# Side-chain changes in a minibinder against an HNH domain-containing protein

The target, an HNH domain-containing protein, or possibly one domain of it: MGKGIVTDYPEICFICGRPSEAEHHLVFGTAGRELSEKDGLKVPVCNNCHNMGEILMRIHGNPMAERMSKIIGQLAWEKEYALQKADEFARIIDADREEGEVKQIIHKGGRETFRKRYGCSYL

The starting binder, 86 residues long: MISKKDLKDLFEEYGEFLLNVYAKRSEEIFSEEEVKRRFKALKSIIKGFYELLEDYLEGDEELEEKFEKIMEKIEEKEEEILERIR

Modelled complex:
Amino acid sequence: MGKGIVTDYPEICFICGRPSEAEHHLVFGTAGRELSEKDGLKVPVCNNCHNMGEILMRIHGNPMAERMSKIIGQLAWEKEYALQKADEFARIIDADREEGEVKQIIHKGGRETFRKRYGCSYL
Amino acid sequence: MISKKDLKDLFEEYGEFLLNVYAKRSEEIFSEEEVKRRFKALKSIIKGFYELLEDYLEGDEELEEKFEKIMEKIEEKEEEILERIR
Repeated sequence: MGKGIVTDYPEICFICGRPSEAEHHLVFGTAGRELSEKDGLKVPVCNNCHNMGEILMRIHGNPMAERMSKIIGQLAWEKEYALQKADEFARIIDADREEGEVKQIIHKGGRETFRKRYGCSYL
Repeated sequence: MISKKDLKDLFEEYGEFLLNVYAKRSEEIFSEEEVKRRFKALKSIIKGFYELLEDYLEGDEELEEKFEKIMEKIEEKEEEILERIR
């Protein structure tokens, strides 16, 4: 199971700082959960902050917390996408490619790609 | 689609939410090292959110002000808790 891309502190509950007991996947639904795991769109949580404690302190029971975590997840994903594309273009520049192909790769936005991959956008 | 204003308001609300939870859960902690560790993680998380949002909003001054205010509140709360432990 790989690390998430949202926080550098995988052993600490994202919400309260207690030891982590589970991972909360940021995009809901069966397909969204699978893609979130593959892409690292997940945060460490303790059981109380996940689903067992006070509803306003839980990520699932607090609409503001859920919305913000999904927005941050998408932004982190878009940053990873941009970094990957920059690295790919550095390698491709030494290749003999058509200008139109390079421009199309450059114009493919991380935001559009996220929407196509996940079927939704929080931005 | 979220507006830029709503996003900045959400960032402010989320930062205060996290601080409140971290502070409440730290009331039971008697180790200075553990309190400092948790608050370091909190500051890192909020800073990470700010940096992602700043890139998205392309240098928004209001977002920067909200970030500075929440970081000050976090440091003040941490100091308050450490004083109570000592």

The site combined a helical, largely nonpolar surface of the target, including Met57, Met64, Ala65, Met68, Ile71, Ile72 and Leu75, with a loop running from Ile12 to Arg18. The binder laid two helices across it. The first reached the methionines and the loop, while the second extended from the loop toward the target's Leu75 and Leu123.

All structures and changes in binding described here were computed, not measured. Each mutant was made from, and compared with, the best design up to that point, called the reference.

## F49A

By the model's reckoning, F49A bound about as well as the reference. Phe49, in the binder's second helix, had rested against the target's Phe14 and Ile72. Alanine reached only Ile72, which also gained a contact with the binder's Tyr14. The large ring seemed dispensable, and the starting design remained the reference.

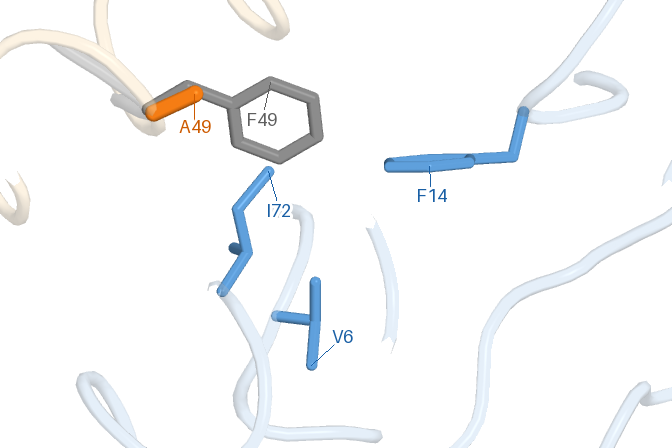
F49A beside the target's Val6, Phe14 and Ile72, with the old side chain gray, the new one orange and target residues blue. In every panel, a dashed line is a polar contact in that particular model; some don't hold up in repeat predictions, and the text doesn't count them.

## L18A

L18A left predicted affinity essentially as it was and was not kept. Leu18, in the binder's first helix, had lain against the target's Ile15, which alanine only grazed. The binder's Phe17, Val21 and Tyr22 also covered Ile15, perhaps making the leucine redundant.

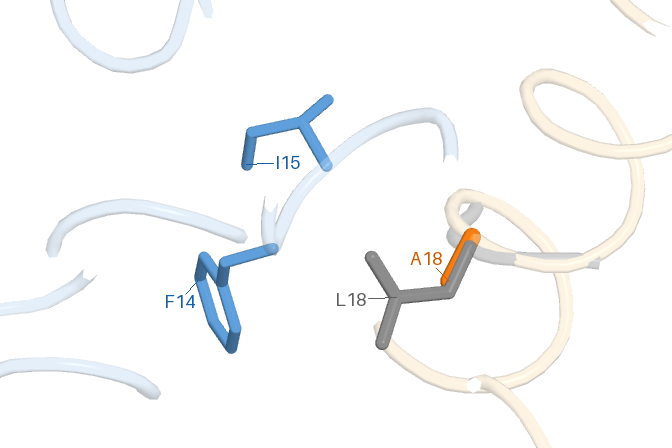
L18A with the target's Phe14 and Ile15.

## G48Y

When G48Y was evaluated, the predicted effect on binding was favorable. Gly48, in the binder's second helix, had made no lasting contact. Tyrosine reached the target's N-terminal loop, leaning on Val6 and hydrogen-bonding to the backbone of Ile5. Covering unused surface plausibly outweighed the contacts that the binder's Phe11 and Leu53 lost elsewhere. This mutant became the reference.

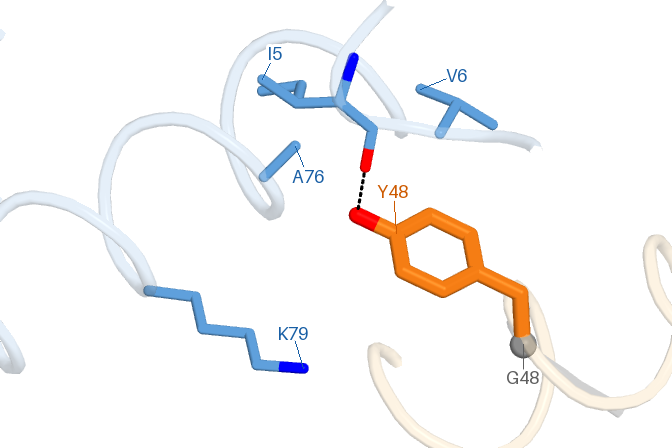
G48Y with the target's Ile5, Val6, Ala76 and Lys79.

## E13Q

The model rated E13Q level with the reference. Glu13, in the binder's first helix, had only brushed the target's Met64, and glutamine settled more closely against it. Neither this contact nor removing the charge appeared to matter much, and glutamate stayed.

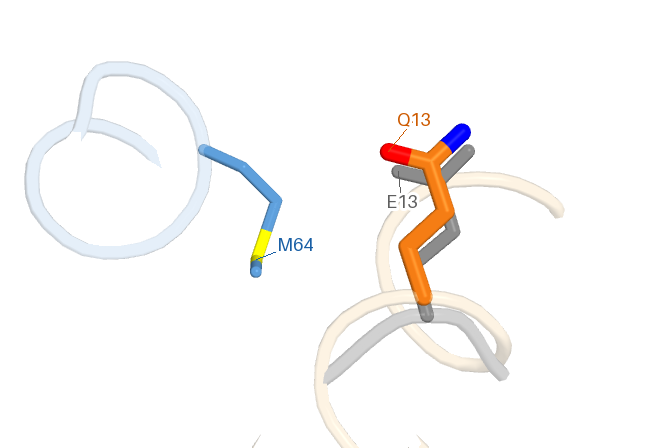
E13Q next to the target's Met64.

## Y48W

Predicted affinity was about the same with Y48W. Tryptophan gave up the tyrosine's hydrogen bond and its contact with the target's Val6, lying instead against the target's Ile5, Phe14 and Ile72. That either ring served suggested that filling this space mattered more than the particular hydrogen bond. Tyrosine was retained.

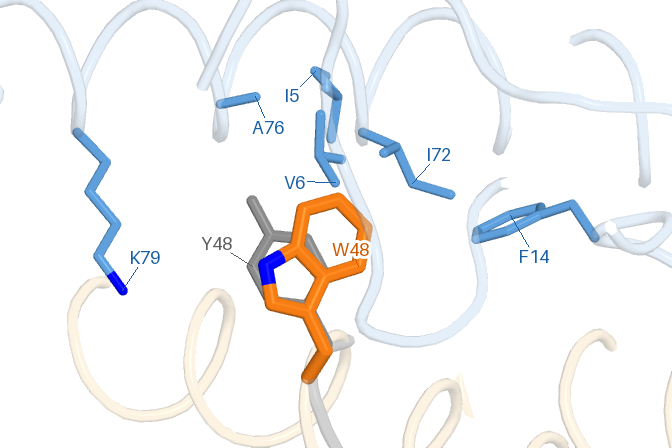
Y48W among the target's Ile5, Val6, Phe14, Ile72, Ala76 and Lys79.

## E13F and Y22F

E13F and Y22F were evaluated together, and the computed verdict was unfavorable. Both lay in the binder's first helix. Phe13 pressed against the target's Met64. Phe22 still covered the target's Ile15, Cys16 and Gly17 but, lacking a hydroxyl, lost the hydrogen bonds to the backbone of Cys13 and Phe14. The binder's Tyr14 also lost touch with the target's Ala65. The cost could not be assigned to either change, and both were dropped.

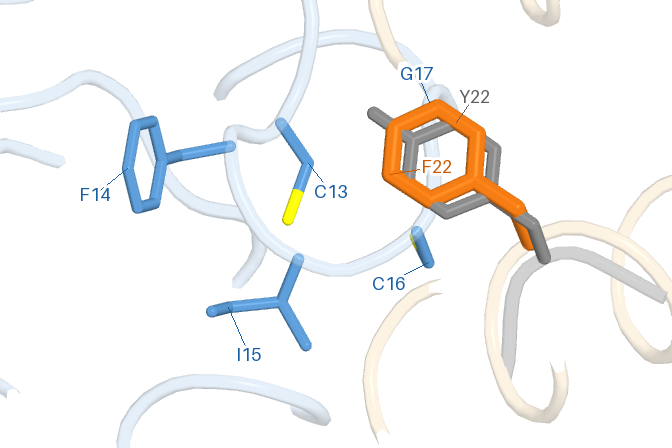
Y22F against the target's loop from Cys13 to Gly17.

## D55S

In the model, D55S was as good a binder as the reference. Asp55, in the binder's second helix, had no stable partner, and serine merely skimmed the target's His107. With little lost or gained at this peripheral position, aspartate stayed.

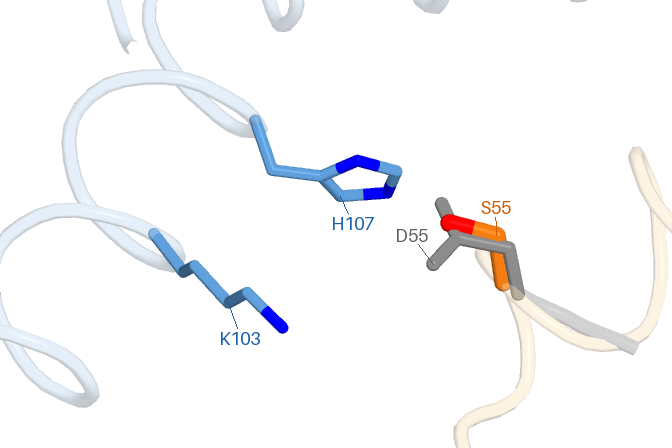
D55S near the target's Lys103 and His107.

## K40Y

K40Y made no clear difference to expected affinity and was set aside. At this position in the binder's second helix, lysine and tyrosine alike made only glancing contact with the target's Tyr9. The new ring found no real surface to cover.

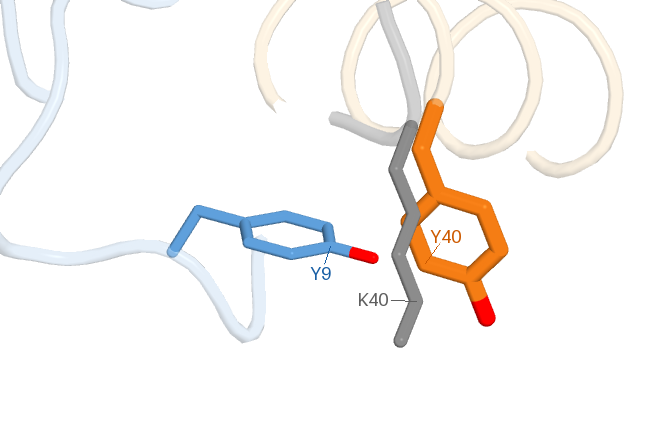
K40Y near the target's Tyr9.

## V21Y

The predicted effect of V21Y on binding was unfavorable. Val21, in the binder's first helix, had nestled against the target's Ile15, Cys16 and Met57. Tyrosine kept these neighbors and added a hydrogen bond to the Met57 backbone, but the binder's Phe17 lost its own contact with Met57. The ring may have been too bulky for the space, and valine stayed.

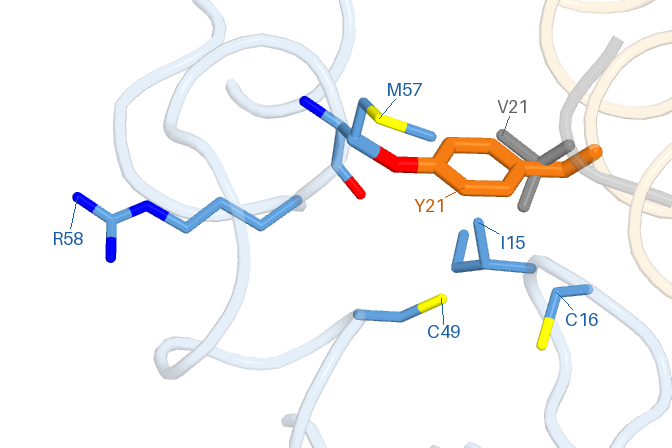
V21Y among the target's Ile15, Cys16, Cys49, Met57 and Arg58.

## M1S and I45G

By the model's estimate, the mutant carrying M1S and I45G bound more strongly than the reference. Both changes reduced direct contact: the binder's terminal Met1 had rested on the target's Leu123, and Ile45, in the second helix, on the target's Phe14, whereas serine and glycine scarcely reached them.

Meanwhile the binder's Arg37 and Ala41 met the target's Ile12, and its Phe49 exchanged the target's Phe14 for Met68. Removing bulk may have let the second helix settle differently, but the contacts gave no clear explanation, and neither change was tested alone. Both entered the reference.

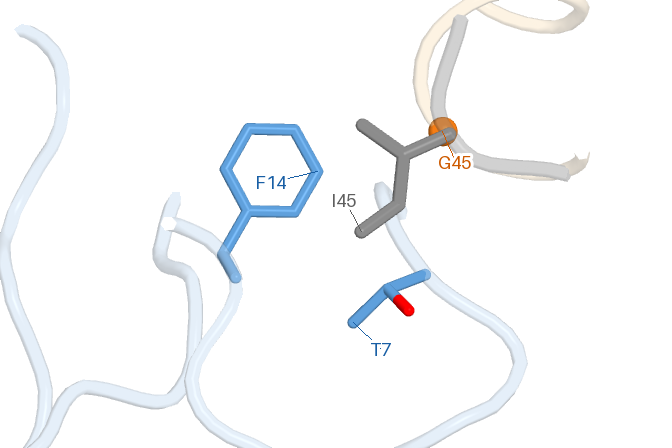
I45G with the target's Thr7 and Phe14.

## Y14F

Y14F left modelled affinity much as it was. Tyr14, in the binder's first helix, had sat against the target's Met64, Met68 and Ile72. Phenylalanine kept both methionines and traded Ile72 for the target's Phe14 and Ala65. The hydroxyl seemed unnecessary in these nonpolar surroundings, but removing it offered no advantage, so tyrosine stayed.

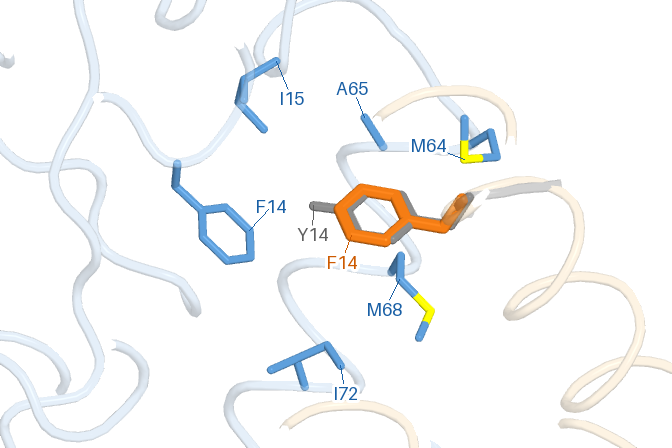
Y14F among the target's Phe14, Ile15, Met64, Ala65, Met68 and Ile72.

## L10Y

On evaluation, L10Y was predicted to be neutral. Leu10, in the binder's first helix, had touched the target's Met64, Arg67 and Met68. Tyrosine exchanged Met64 for Ile71 and hydrogen-bonded to Arg67, which lost its contact with the binder's Ile2. Gains and losses apparently balanced, and leucine was retained.

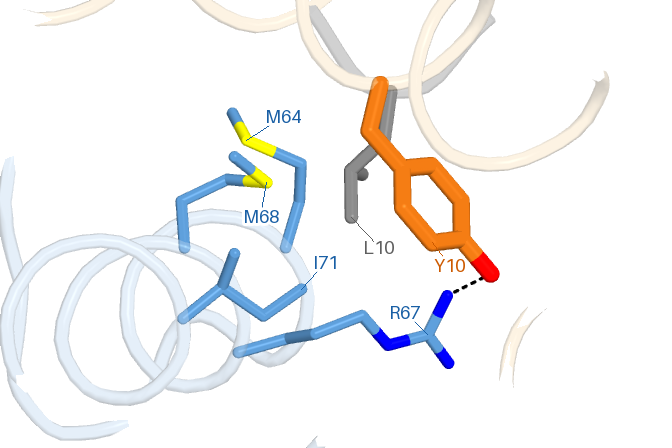
L10Y with the target's Met64, Arg67, Met68 and Ile71.

## S1Y and F49L

The model placed the mutant with S1Y and F49L on a par with the reference. The binder's Tyr1 formed a backbone hydrogen bond to the target's Arg67, while Leu49 kept the target's Ile72 but lost Met68. As with F49A, a smaller residue at position 49 appeared tolerable, although the two changes could have offset each other. Neither was kept.

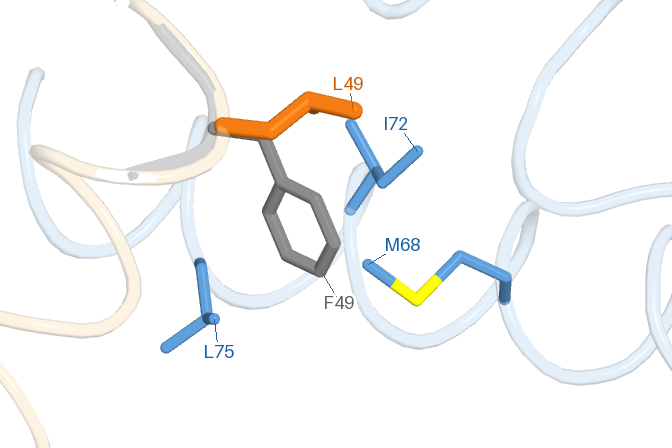
F49L with the target's Met68, Ile72 and Leu75.

## F17D and F49W

Predicted affinity fell sharply with F17D and F49W. Phe17, in the binder's first helix, had spanned the target's Ile15, Met57, Met64 and Ala65; aspartate only grazed Met64. Trp49 lay against the target's Phe14 and Ile72, while the binder's Tyr14 lost Ile72. Replacing a well-packed ring with a carboxylate, which is costly to strip of water, was the likelier cause, though the tryptophan could have contributed. Both changes were discarded.

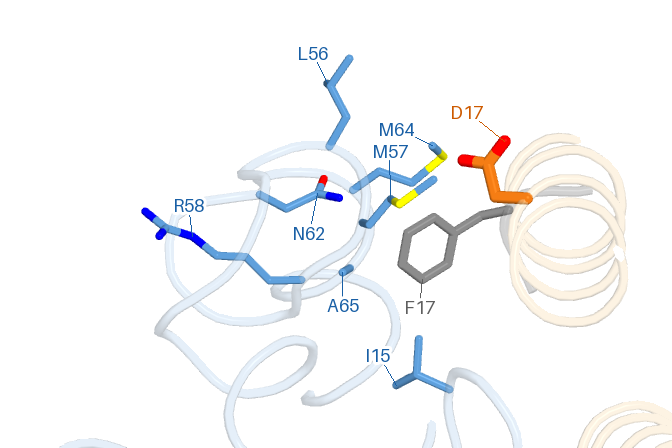
F17D with target residues including Ile15, Met57, Met64 and Ala65.

## V21N

V21N was assessed next, and the computed effect on binding was favorable. Asparagine preserved the valine's contacts with the target's Ile15, Cys16 and Met57 and added a hydrogen bond to the Met57 backbone. The binder's Tyr22 also regained a hydrogen bond to the backbone of the target's Phe14.

Tyrosine at position 21 had bonded to Met57 too, yet fared worse, so that bond alone was not enough. Asparagine probably succeeded by supplying it from a compact side chain, leaving the binder's Phe17 in contact with Met57. This mutant became the reference.

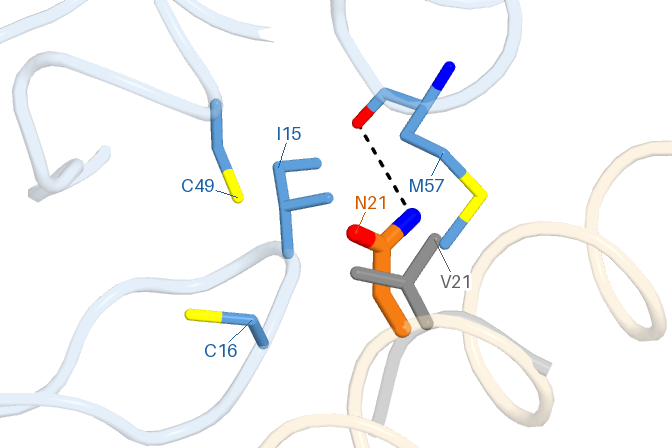
V21N among the target's Ile15, Cys16, Cys49 and Met57.

## Y22S

As the model had it, Y22S bound about as well as the reference. Serine gave up the tyrosine's backbone hydrogen bonds and its packing along the target's loop, retaining only a faint contact with Cys16. New contacts from the binder's Asn20, Asn21 and Arg37, to the target's Met57, Cys49 and Tyr9 respectively, may have compensated. The result cautioned against blaming the earlier E13F and Y22F setback simply on the missing hydroxyl. Tyrosine stayed.

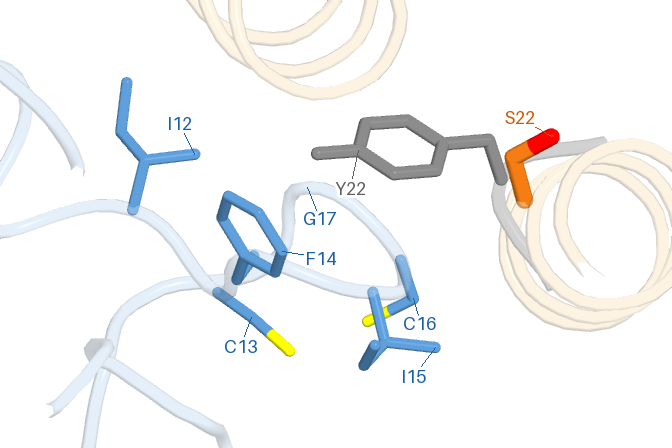
Y22S beside the target's loop from Ile12 to Gly17.

## F17V and E58K

Together, F17V and E58K weakened predicted affinity. The binder's Val17 lost the ring's contacts with the target's Ile15, Met57, Arg58 and Ala65 and hardly reached Met64. Nearby, the binder's Asn21 moved its hydrogen bond from the target's Met57 backbone to that of Ile15. In a binder loop, Glu58 had lacked a regular partner, and lysine only skimmed the target's Gly100 and Gln104.

Valine was nonpolar but probably too short to replace the ring, although an effect of the charge reversal could not be excluded. Neither change was kept.

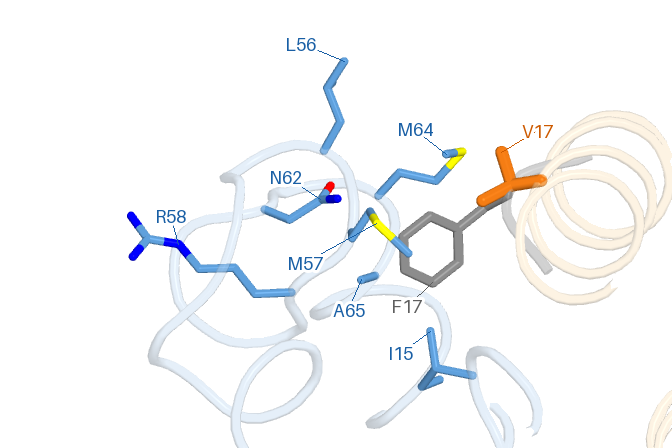
F17V with target residues including Ile15, Met57, Arg58, Met64 and Ala65.

## The resulting design

The best design carried M1S, V21N, I45G and G48Y. It was predicted to bind far better than the starting design, and its interface was modelled with confidence.

Its sequence: SISKKDLKDLFEEYGEFLLNNYAKRSEEIFSEEEVKRRFKALKSGIKYFYELLEDYLEGDEELEEKFEKIMEKIEEKEEEILERIR

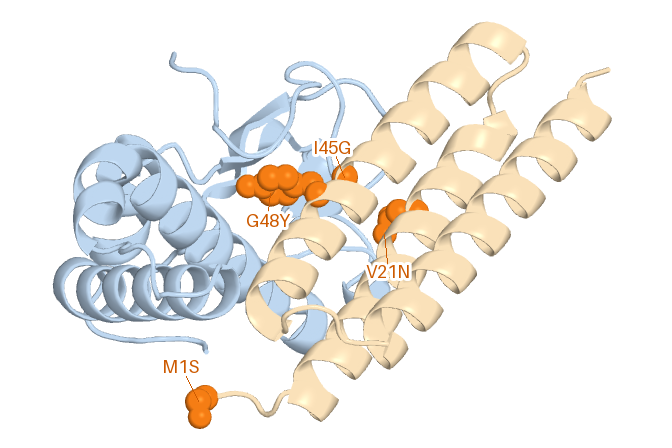
The whole final complex, with the target pale blue, the binder pale orange and side chains that differ from the start as orange spheres.

## What the predictions favored

The predictions favored a nonpolar face on the binder's first helix, with Leu10, Tyr14 and Phe17 covering the target around Met64 and Met68. Position 14 accepted either phenylalanine or tyrosine. Position 17 appeared to need its large ring, since both mutants that removed it fared worse, though each carried a second change. At position 21, a compact polar side chain able to reach the target's Met57 backbone did best.

On the binder's second helix, the predictions favored an aromatic residue at position 48, tyrosine or tryptophan, reaching the target's N-terminal loop. Glycine at 45 was favored together with serine at 1, its only tested context. The binder's Leu52 and Tyr56 extended the interface over the target's Leu75, and its Lys24, Glu28 and Asp55 formed salt bridges with the target's Glu54, Arg18 and Lys103. Of these, only Asp55 was varied, before its bridge appeared. Binder positions 18, 22 and 49 each tolerated a much smaller residue.

The predictions argued against a small or charged residue at binder position 17, a bulky ring at 21, and paired phenylalanines at 13 and 22. They also gave no reason to pursue hydrogen bonds for their own sake: a new bond accompanied a predicted gain where the side chain also seemed to suit the space available.